# Minibinder design against a Chromatiaceae cupin type-2 domain-containing protein

The starting design is a 63-residue minibinder that rests its first strand and its helix against strands and an adjoining loop of a cupin type-2 domain-containing protein from Chromatiaceae. All structures and binding outcomes here are predicted rather than measured.

Target sequence: MARYAAQADQLVAGRKSMGGCILSPLAGEAGIGALVYPDFPFHTYSISNATWYQFMQIEHWHSERDGLLCEAAMRRKLEHRGYAVSRYDYAPGTFFPEHDHAVDKIDGLLSGRLRITMSGQEAVLEPGDMILVPKHVTHTTEVVGEETAVSLDAVRIR

Starting binder sequence: MKKYKFDPNSEREPLARVKTLAAAESLKRQLEAGAQGKRKAEIVPDEEDGKRVYYVYMLKPAQ

Computed backbone of the complex, before any changes:
């Protein structure tokens, strides 16, 4: 029953949000990723383009583009973008109450699952996801599931 | 206010701003646990626009 072979538009090759992208065998790598591939810039669009606080800017890891997901590869990608990167390992159930940061940050996930609530919206990050957290935007973070969340915390320095 | 700004020469990194001490203490505990005891966090009470705030800083790693 391969009914999802053509469900490419919601099945991104680098979309690991549902355990390896809900990719059909037909478009498991590139074609589906192109259709739902969220190539958002990490900085926000102007308010006239979209209500920026209503959209969470999440980038997904794509093995064809980014190589095999690992700490070194994600760290290198984030550092090339002008961020200083630190690794944190958070136990299941870890919860960060509402807070904000004075600098732009990216939270990149290497393993586990993180629930992020921001501007009245919620997303659950999967391994390979990187979320832009703009400075002064209040958010919460929670480790969900039973795995330790291994996170790269990137602070913008350039 | 210069207190909550990124300063590459500072021995501590600005990590978070929260509105209650309880939230700051929770962040400090969990960030230090996440760093597996290799980094320490500090809580600095302050005021912004007449309102109490708490900054949480991480001390820079030994490297």
């Amino acid at each position: 029953m391969a009914r999802y072979a053509a469900q490419a538009d919601q099945l991104v090759a680098g979309r690991k949000s549902m355990g390896g992208c809900i990719l059909s065998p037909l478009a498991g790598e590139a074609g589906i990723g192109a259709l739902v591939y969220p190539d958002f810039p990490f900085h926000t669009y102007s308010i006239s383009n979209a209500t920026w606080y209503q959209f969470m800017q999440i980038e997904h890891w794509h093995s064809e583009r980014d190589g095999l997901l690992c700490e070194a590869a994600m760290r290198r990608k984030l550092e090339h973008r002008g961020y200083a990167v630190s690794r944190y390992d958070y136990a299941p159930g870890t919860f960060f109450p509402e807070h904000d940061h004075a600098v732009d940050k990216i939270d990149g996930l290497l393993s586990g699952r993180l629930r992020i609530t921001m501007s009245g919206q919620e997303a659950v990050l999967e391994p390979g996801d990187m979320i832009l957290v703009p400075k002064h935007v209040t958010h919460t973070t929670e480790v969900v599931g039973e795995e330790t969340a291994v996170s790269l915390d990137a602070v913008r320095i350039r | 206010m210069k207190k909550y700004k990124f300063d590459p020469n500072s021995e501590r990194e600005p990590l978070a701003r929260v509105k209650t001490l309880a939230a700051a203490e929770s962040l400090k505990r969990q960030l230090e646990a996440g760093a597996q005891g290799k980094r320490k966090a500090e809580i600095v009470p302050d005021e912004e626009d007449g309102k109490r705030v708490y900054y949480v800083y991480m001390l820079k790693p030994a490297q």

The binder's first strand follows the target loop. Leu15 makes a backbone hydrogen bond to target His101, Arg17 pairs backbones and forms a salt bridge with target Asp100, and Val18 leans on target His99. From the helix, Leu27, Gln30 and Leu31 gather around target Phe96, Gly34 pairs backbones with target Asp89, and Ala35 meets target Tyr88. Binder Met58 also lies against that tyrosine, and binder Arg39 hydrogen-bonds to it and to target Ser86. Every swap below is in the binder.

1. Gln30→Arg + Ala33→Gly is predicted to weaken binding. Gln30 had rested on target Thr94 and Phe96, while Ala33 only grazed target Asp89. The variant has no reliable placement. Arginine may fit less well, or glycine may loosen the helix, but the two effects cannot be separated here.

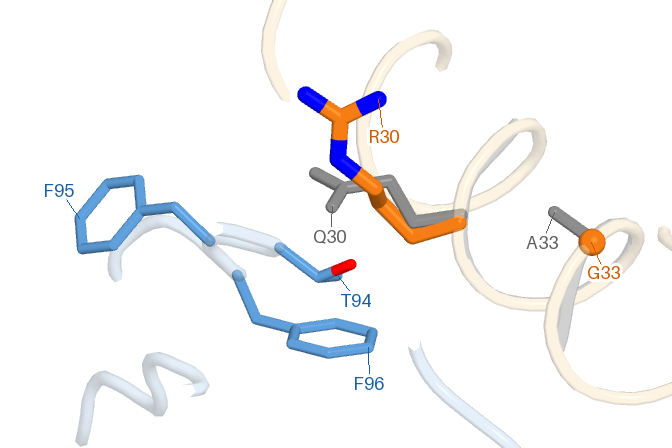
Gln30→Arg + Ala33→Gly near target Thr94, Phe95 and Phe96, with old side chains gray, new ones orange and target residues blue. The close-ups each come from a single predicted structure, whose polar contacts are dashed; the discussion ignores those that don't recur across predictions.

2. Tyr4→Phe + Gly34→Ser comes out behind in the prediction. Loop residue Tyr4 had touched target Ala102, and Gly34 had bonded to the backbone of target Asp89. The model cannot dock the variant with confidence. A serine side chain might crowd that close backbone approach, though the lost tyrosine hydroxyl could also matter.

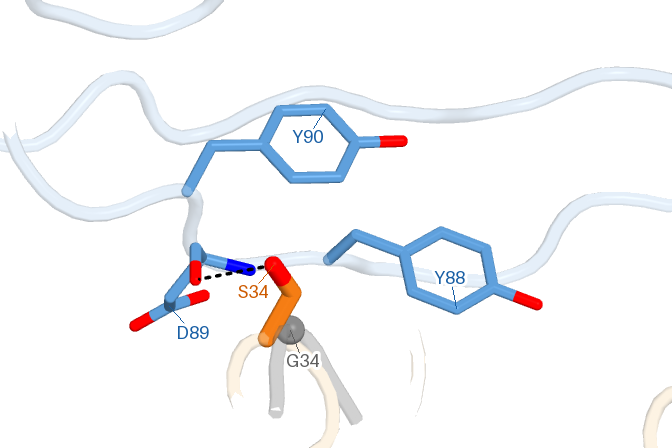
Gly34→Ser beside target Tyr88, Asp89 and Tyr90.

3. Ala33→Lys leaves predicted binding about the same. Either residue only brushes target Asp89, and lysine forms no salt bridge, which suggests that this helix position lies at the rim of the interface. The starting design remains the current lead.

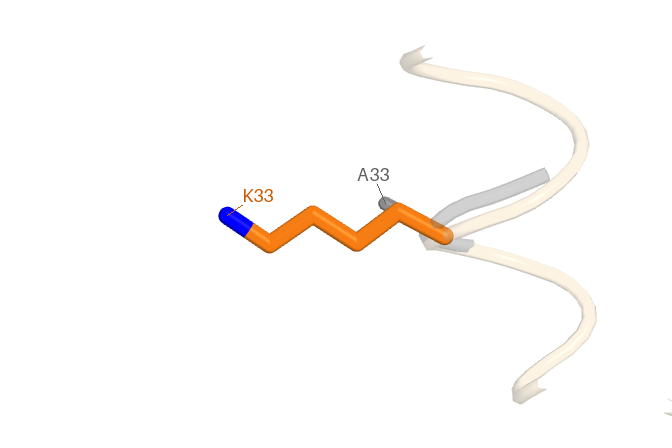
Ala33→Lys, with no target residue near enough to draw.

4. Ala16→Pro underperforms in silico. The alanine, in the first strand, had lightly touched target His99, Asp100 and His101, and the variant finds no convincing pose. This spot may suit a small residue that leaves the backbone unconstrained, which proline's ring does not.

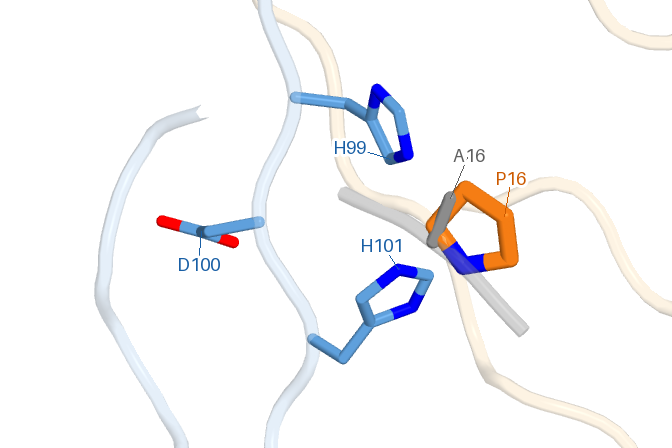
Ala16→Pro beside target His99, Asp100 and His101.

5. Ala33→Lys + Met58→Leu is predicted to bind more tightly and becomes the current lead. Lys33 alone made little difference, so the gain probably involves Leu58, in the third strand. Leucine only skims target Tyr88, where methionine had packed. Binder Pro14 gains contact with target Ala102, while Leu31 and Gln36 lose theirs with target Phe96 and Asp89. These contacts do not readily explain the gain.

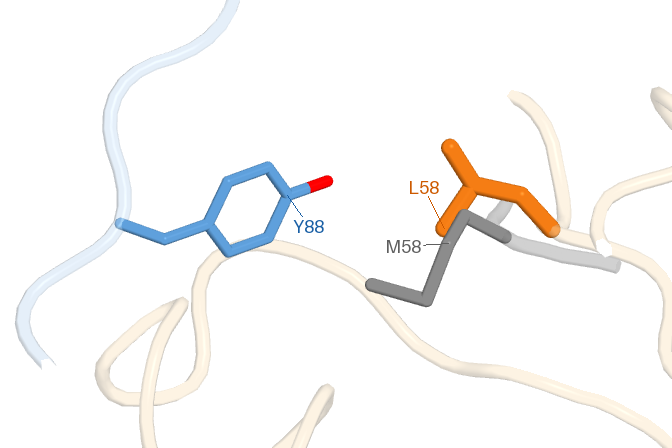
Met58→Leu next to target Tyr88.

6. Phe6→His + Ala16→Gln is far less likely to bind, by the model. In the current lead, loop residue Phe6 lies on target Val103 and Ala16 on target His99. The variant cannot be placed reliably. Both swaps put polar groups at nonpolar contacts, and glutamine may also be too large.

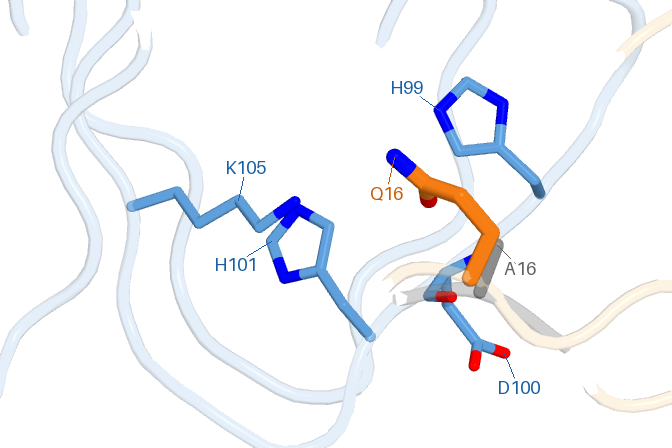
Ala16→Gln among target His99, Asp100, His101 and Lys105.

7. Leu15→Ala is predicted to strengthen binding greatly and is carried forward. The backbone hydrogen bond to target His101 gives way to glancing contacts with the target loop and target Lys105. Binder Leu31 regains target Phe96, and binder Glu13 settles on target Val155, close to the like-charged Asp153. Binder Tyr4 and Phe6 lose their hold on the target loop. The smaller side chain plausibly lets the whole binder seat better.

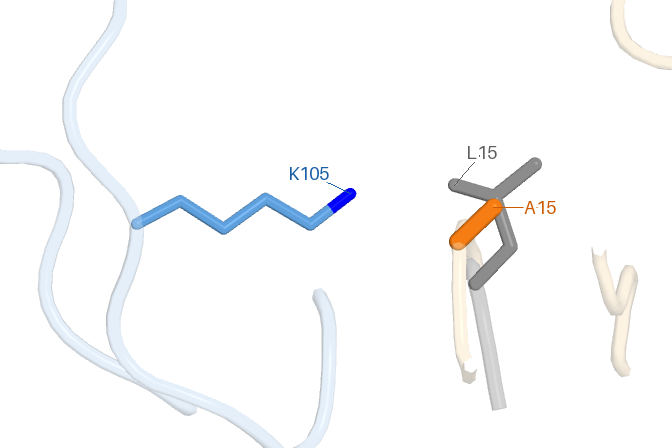
Leu15→Ala near target Lys105.

8. Arg12→Lys comes out level in the prediction and is not kept. Neither side chain has a lasting contact with the target, and the positive charge is preserved. Binder Phe6 returns to target Val103 with no evident benefit.

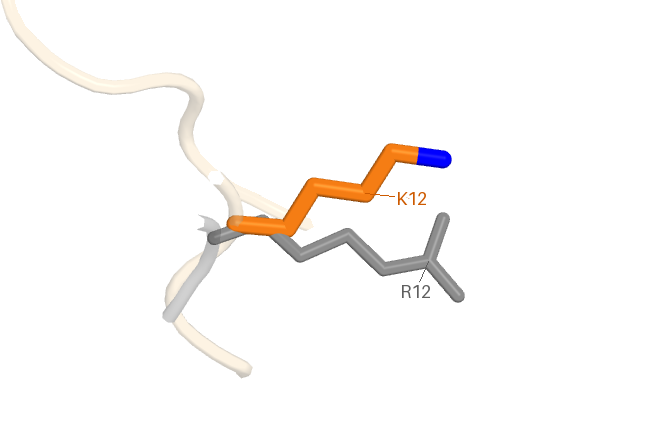
Arg12→Lys, with no target residue within drawing range.

9. Gln30→Arg, now on its own, is predicted to bind more weakly. Arginine keeps the contacts with target Thr94 and Phe96 and adds a hydrogen bond to the backbone of target Phe95, so the contacts do not account for the loss. A shorter, neutral side chain may suit this aromatic patch better.

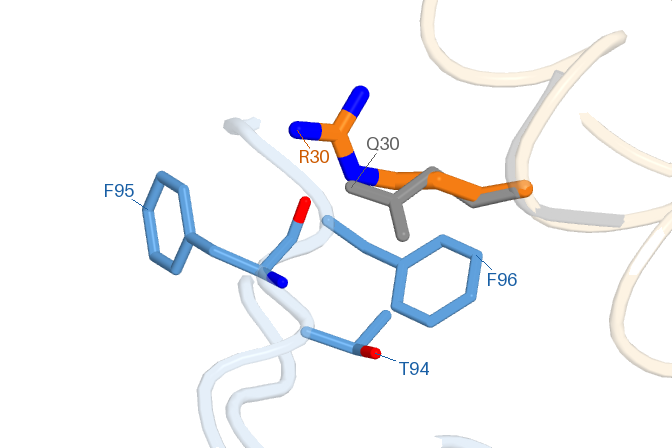
Gln30→Arg against target Thr94, Phe95 and Phe96.

10. Phe6→Glu + Glu13→Asn roughly ties in silico, and the current lead stands. Position 6 loses a faint contact with target Val103, which Asn13 now touches after leaving target Val155 and Asp153. Binder Ala23 gains target Pro97, but Arg39 loses its bond to target Tyr88. Any relief of charge repulsion seems small or offset.

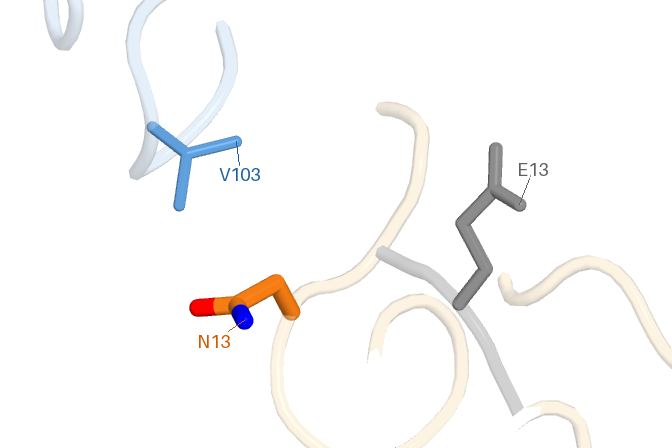
Glu13→Asn near target Val103, with the old binder laid onto the new pose.

11. Ala16→Pro, repeated on the current lead, comes out far behind in the prediction. Proline contacts target His101 as well as His99, and binder Leu58 closes on target Tyr88. However, Ala35 leaves that tyrosine and Glu13 leaves target Val155. Extra bulk or rigidity at position 16 appears to shift the binder's seating.

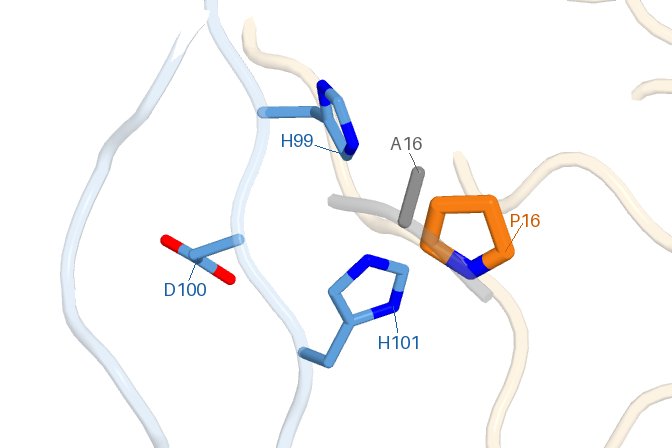
Ala16→Pro facing target His99, Asp100 and His101.

12. Ala16→Ser + Val18→Tyr is predicted to weaken binding sharply. Both original side chains had pressed on target His99, and no dependable pose emerges without them. That histidine may prefer small nonpolar neighbours to a hydroxyl or a large ring, although either swap could be responsible.

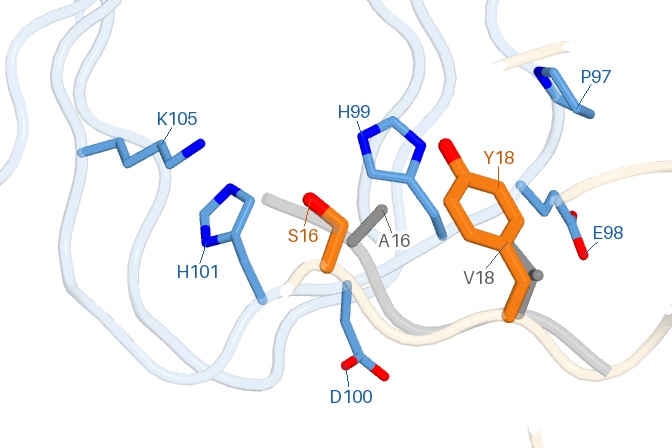
Ala16→Ser + Val18→Tyr along target Pro97 to His101, with the variant laid onto the earlier design's pose.

13. Ala15→Asn + Arg17→Lys underperforms badly in silico. Asn15 restores the backbone hydrogen bond to target His101, and Lys17 keeps arginine's interactions with target Asp100. Binder Glu13 loses target Val155, and Arg39 loses target Tyr88. Asparagine, like leucine before it, may be too large for the seating that alanine allows, but its effect is not isolated.

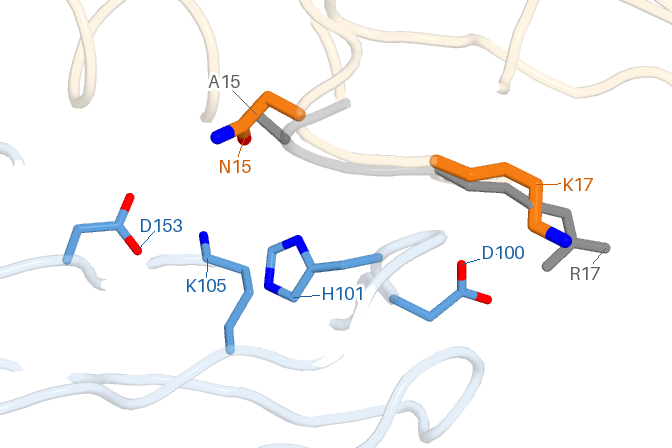
Ala15→Asn + Arg17→Lys near target Asp100, His101, Lys105 and Asp153.

14. Ala16→Ser + Arg17→Tyr is much less likely to bind, by the model. Serine only grazes target His99, where alanine had packed. Tyr17 keeps the backbone bond and packing with target Asp100, while the salt bridge passes to binder Lys2. Glu13 and Arg39 again lose target Val155 and Tyr88. A looser fit at position 16 is one possible cause.

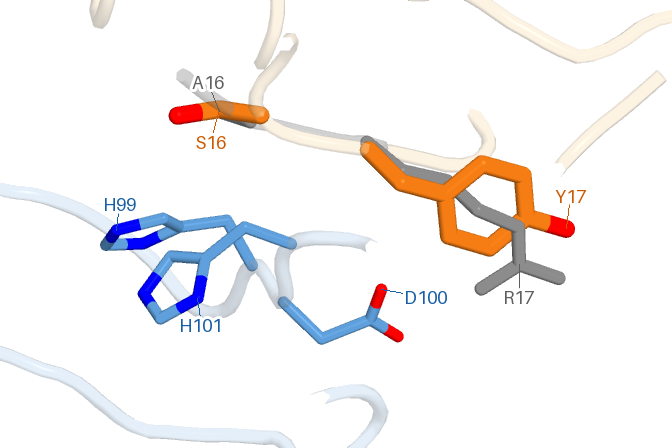
Ala16→Ser + Arg17→Tyr beside target His99, Asp100 and His101.

15. Glu13→Arg + Ala16→Val is predicted to bind far more weakly. Arg13 turns the repulsion with target Asp153 into a salt bridge and hydrogen-bonds to target Tyr88, but it also approaches the positive target Lys105. Val16 touches target His101 in addition to His99. The new repulsion, valine's branched bulk, or both may outweigh the added bonds.

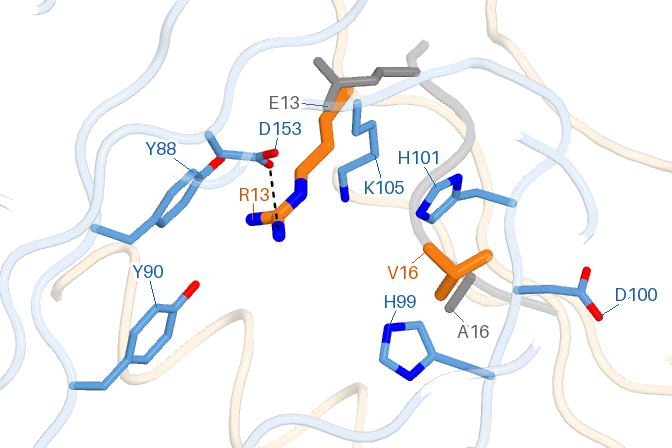
Glu13→Arg + Ala16→Val among target Tyr88, His99, His101, Lys105 and Asp153.

16. Ala35→Ile + Leu58→Glu falls behind in the prediction. Ile35 rests on target Tyr88 as alanine did, and Glu58 hydrogen-bonds to that tyrosine while bringing a negative charge near target Asp153. Binder Gln36 loses target Asp89, and Glu13 moves from target Val155 to Val103. Repulsion or crowding around the tyrosine could explain the loss.

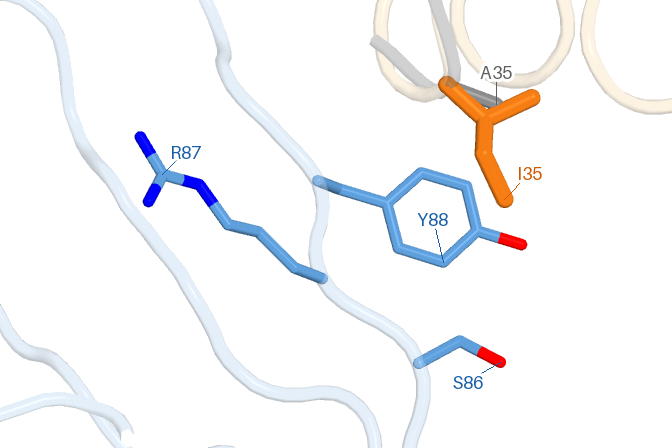
Ala35→Ile beside target Ser86, Arg87 and Tyr88.

17. Arg17→Phe + Leu27→Ile outperforms the current lead in silico and replaces it. Phe17 gives up the salt bridge but keeps the backbone bond and packing with target Asp100. Ile27 holds target Phe96 and His99 and adds Pro97, while binder Arg39 loses its bond to target Tyr88. Better nonpolar packing may lie behind the gain, though neither swap can be credited alone.

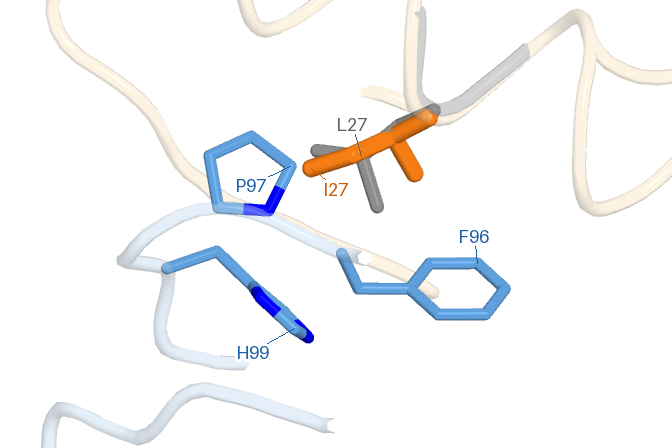
Leu27→Ile against target Phe96, Pro97 and His99.

The best design overall carries Leu15→Ala + Arg17→Phe + Leu27→Ile + Ala33→Lys + Met58→Leu. It is predicted to bind far more tightly than the starting design, with a confidently modelled interface.

Final binder sequence: MKKYKFDPNSEREPAAFVKTLAAAESIKRQLEKGAQGKRKAEIVPDEEDGKRVYYVYLLKPAQ

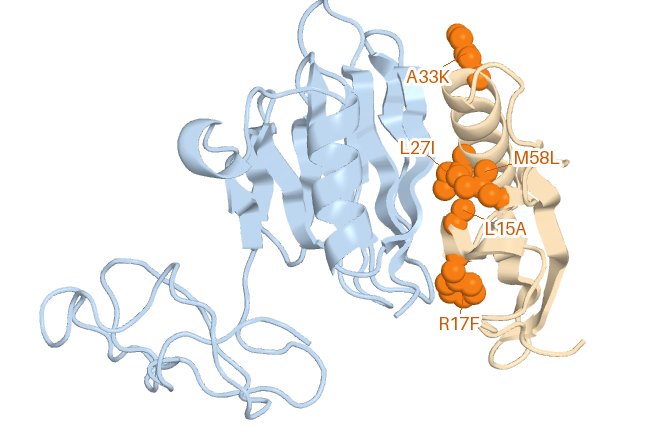
The whole final complex, with the target pale blue, the binder pale orange and side chains that differ from the start as orange spheres.

Against this target, the predictions favor two backbone anchors, from binder position 17 to target Asp100 and from binder Gly34 to target Asp89, with compact packing between them. On the strand, they favor alanine at positions 15 and 16 and retain Val18 against target His99. Phenylalanine serves at position 17 alongside Ile27, so the salt bridge there appears dispensable. On the helix, Ile27, neutral Gln30 and Leu31 cover target Phe96. Small Ala35 rests on target Tyr88, with nonpolar Leu58 nearby, and Arg39 hydrogen-bonds to target Ser86.

The predictions disfavor larger residues at position 15, arginine at position 30 and every variant that replaces Ala16, although only proline is tested there alone. They also give little reason to chase extra hydrogen bonds or salt bridges, since several variants gain them and still fall behind. A close fit along the target's His99 to His101 loop appears to matter more.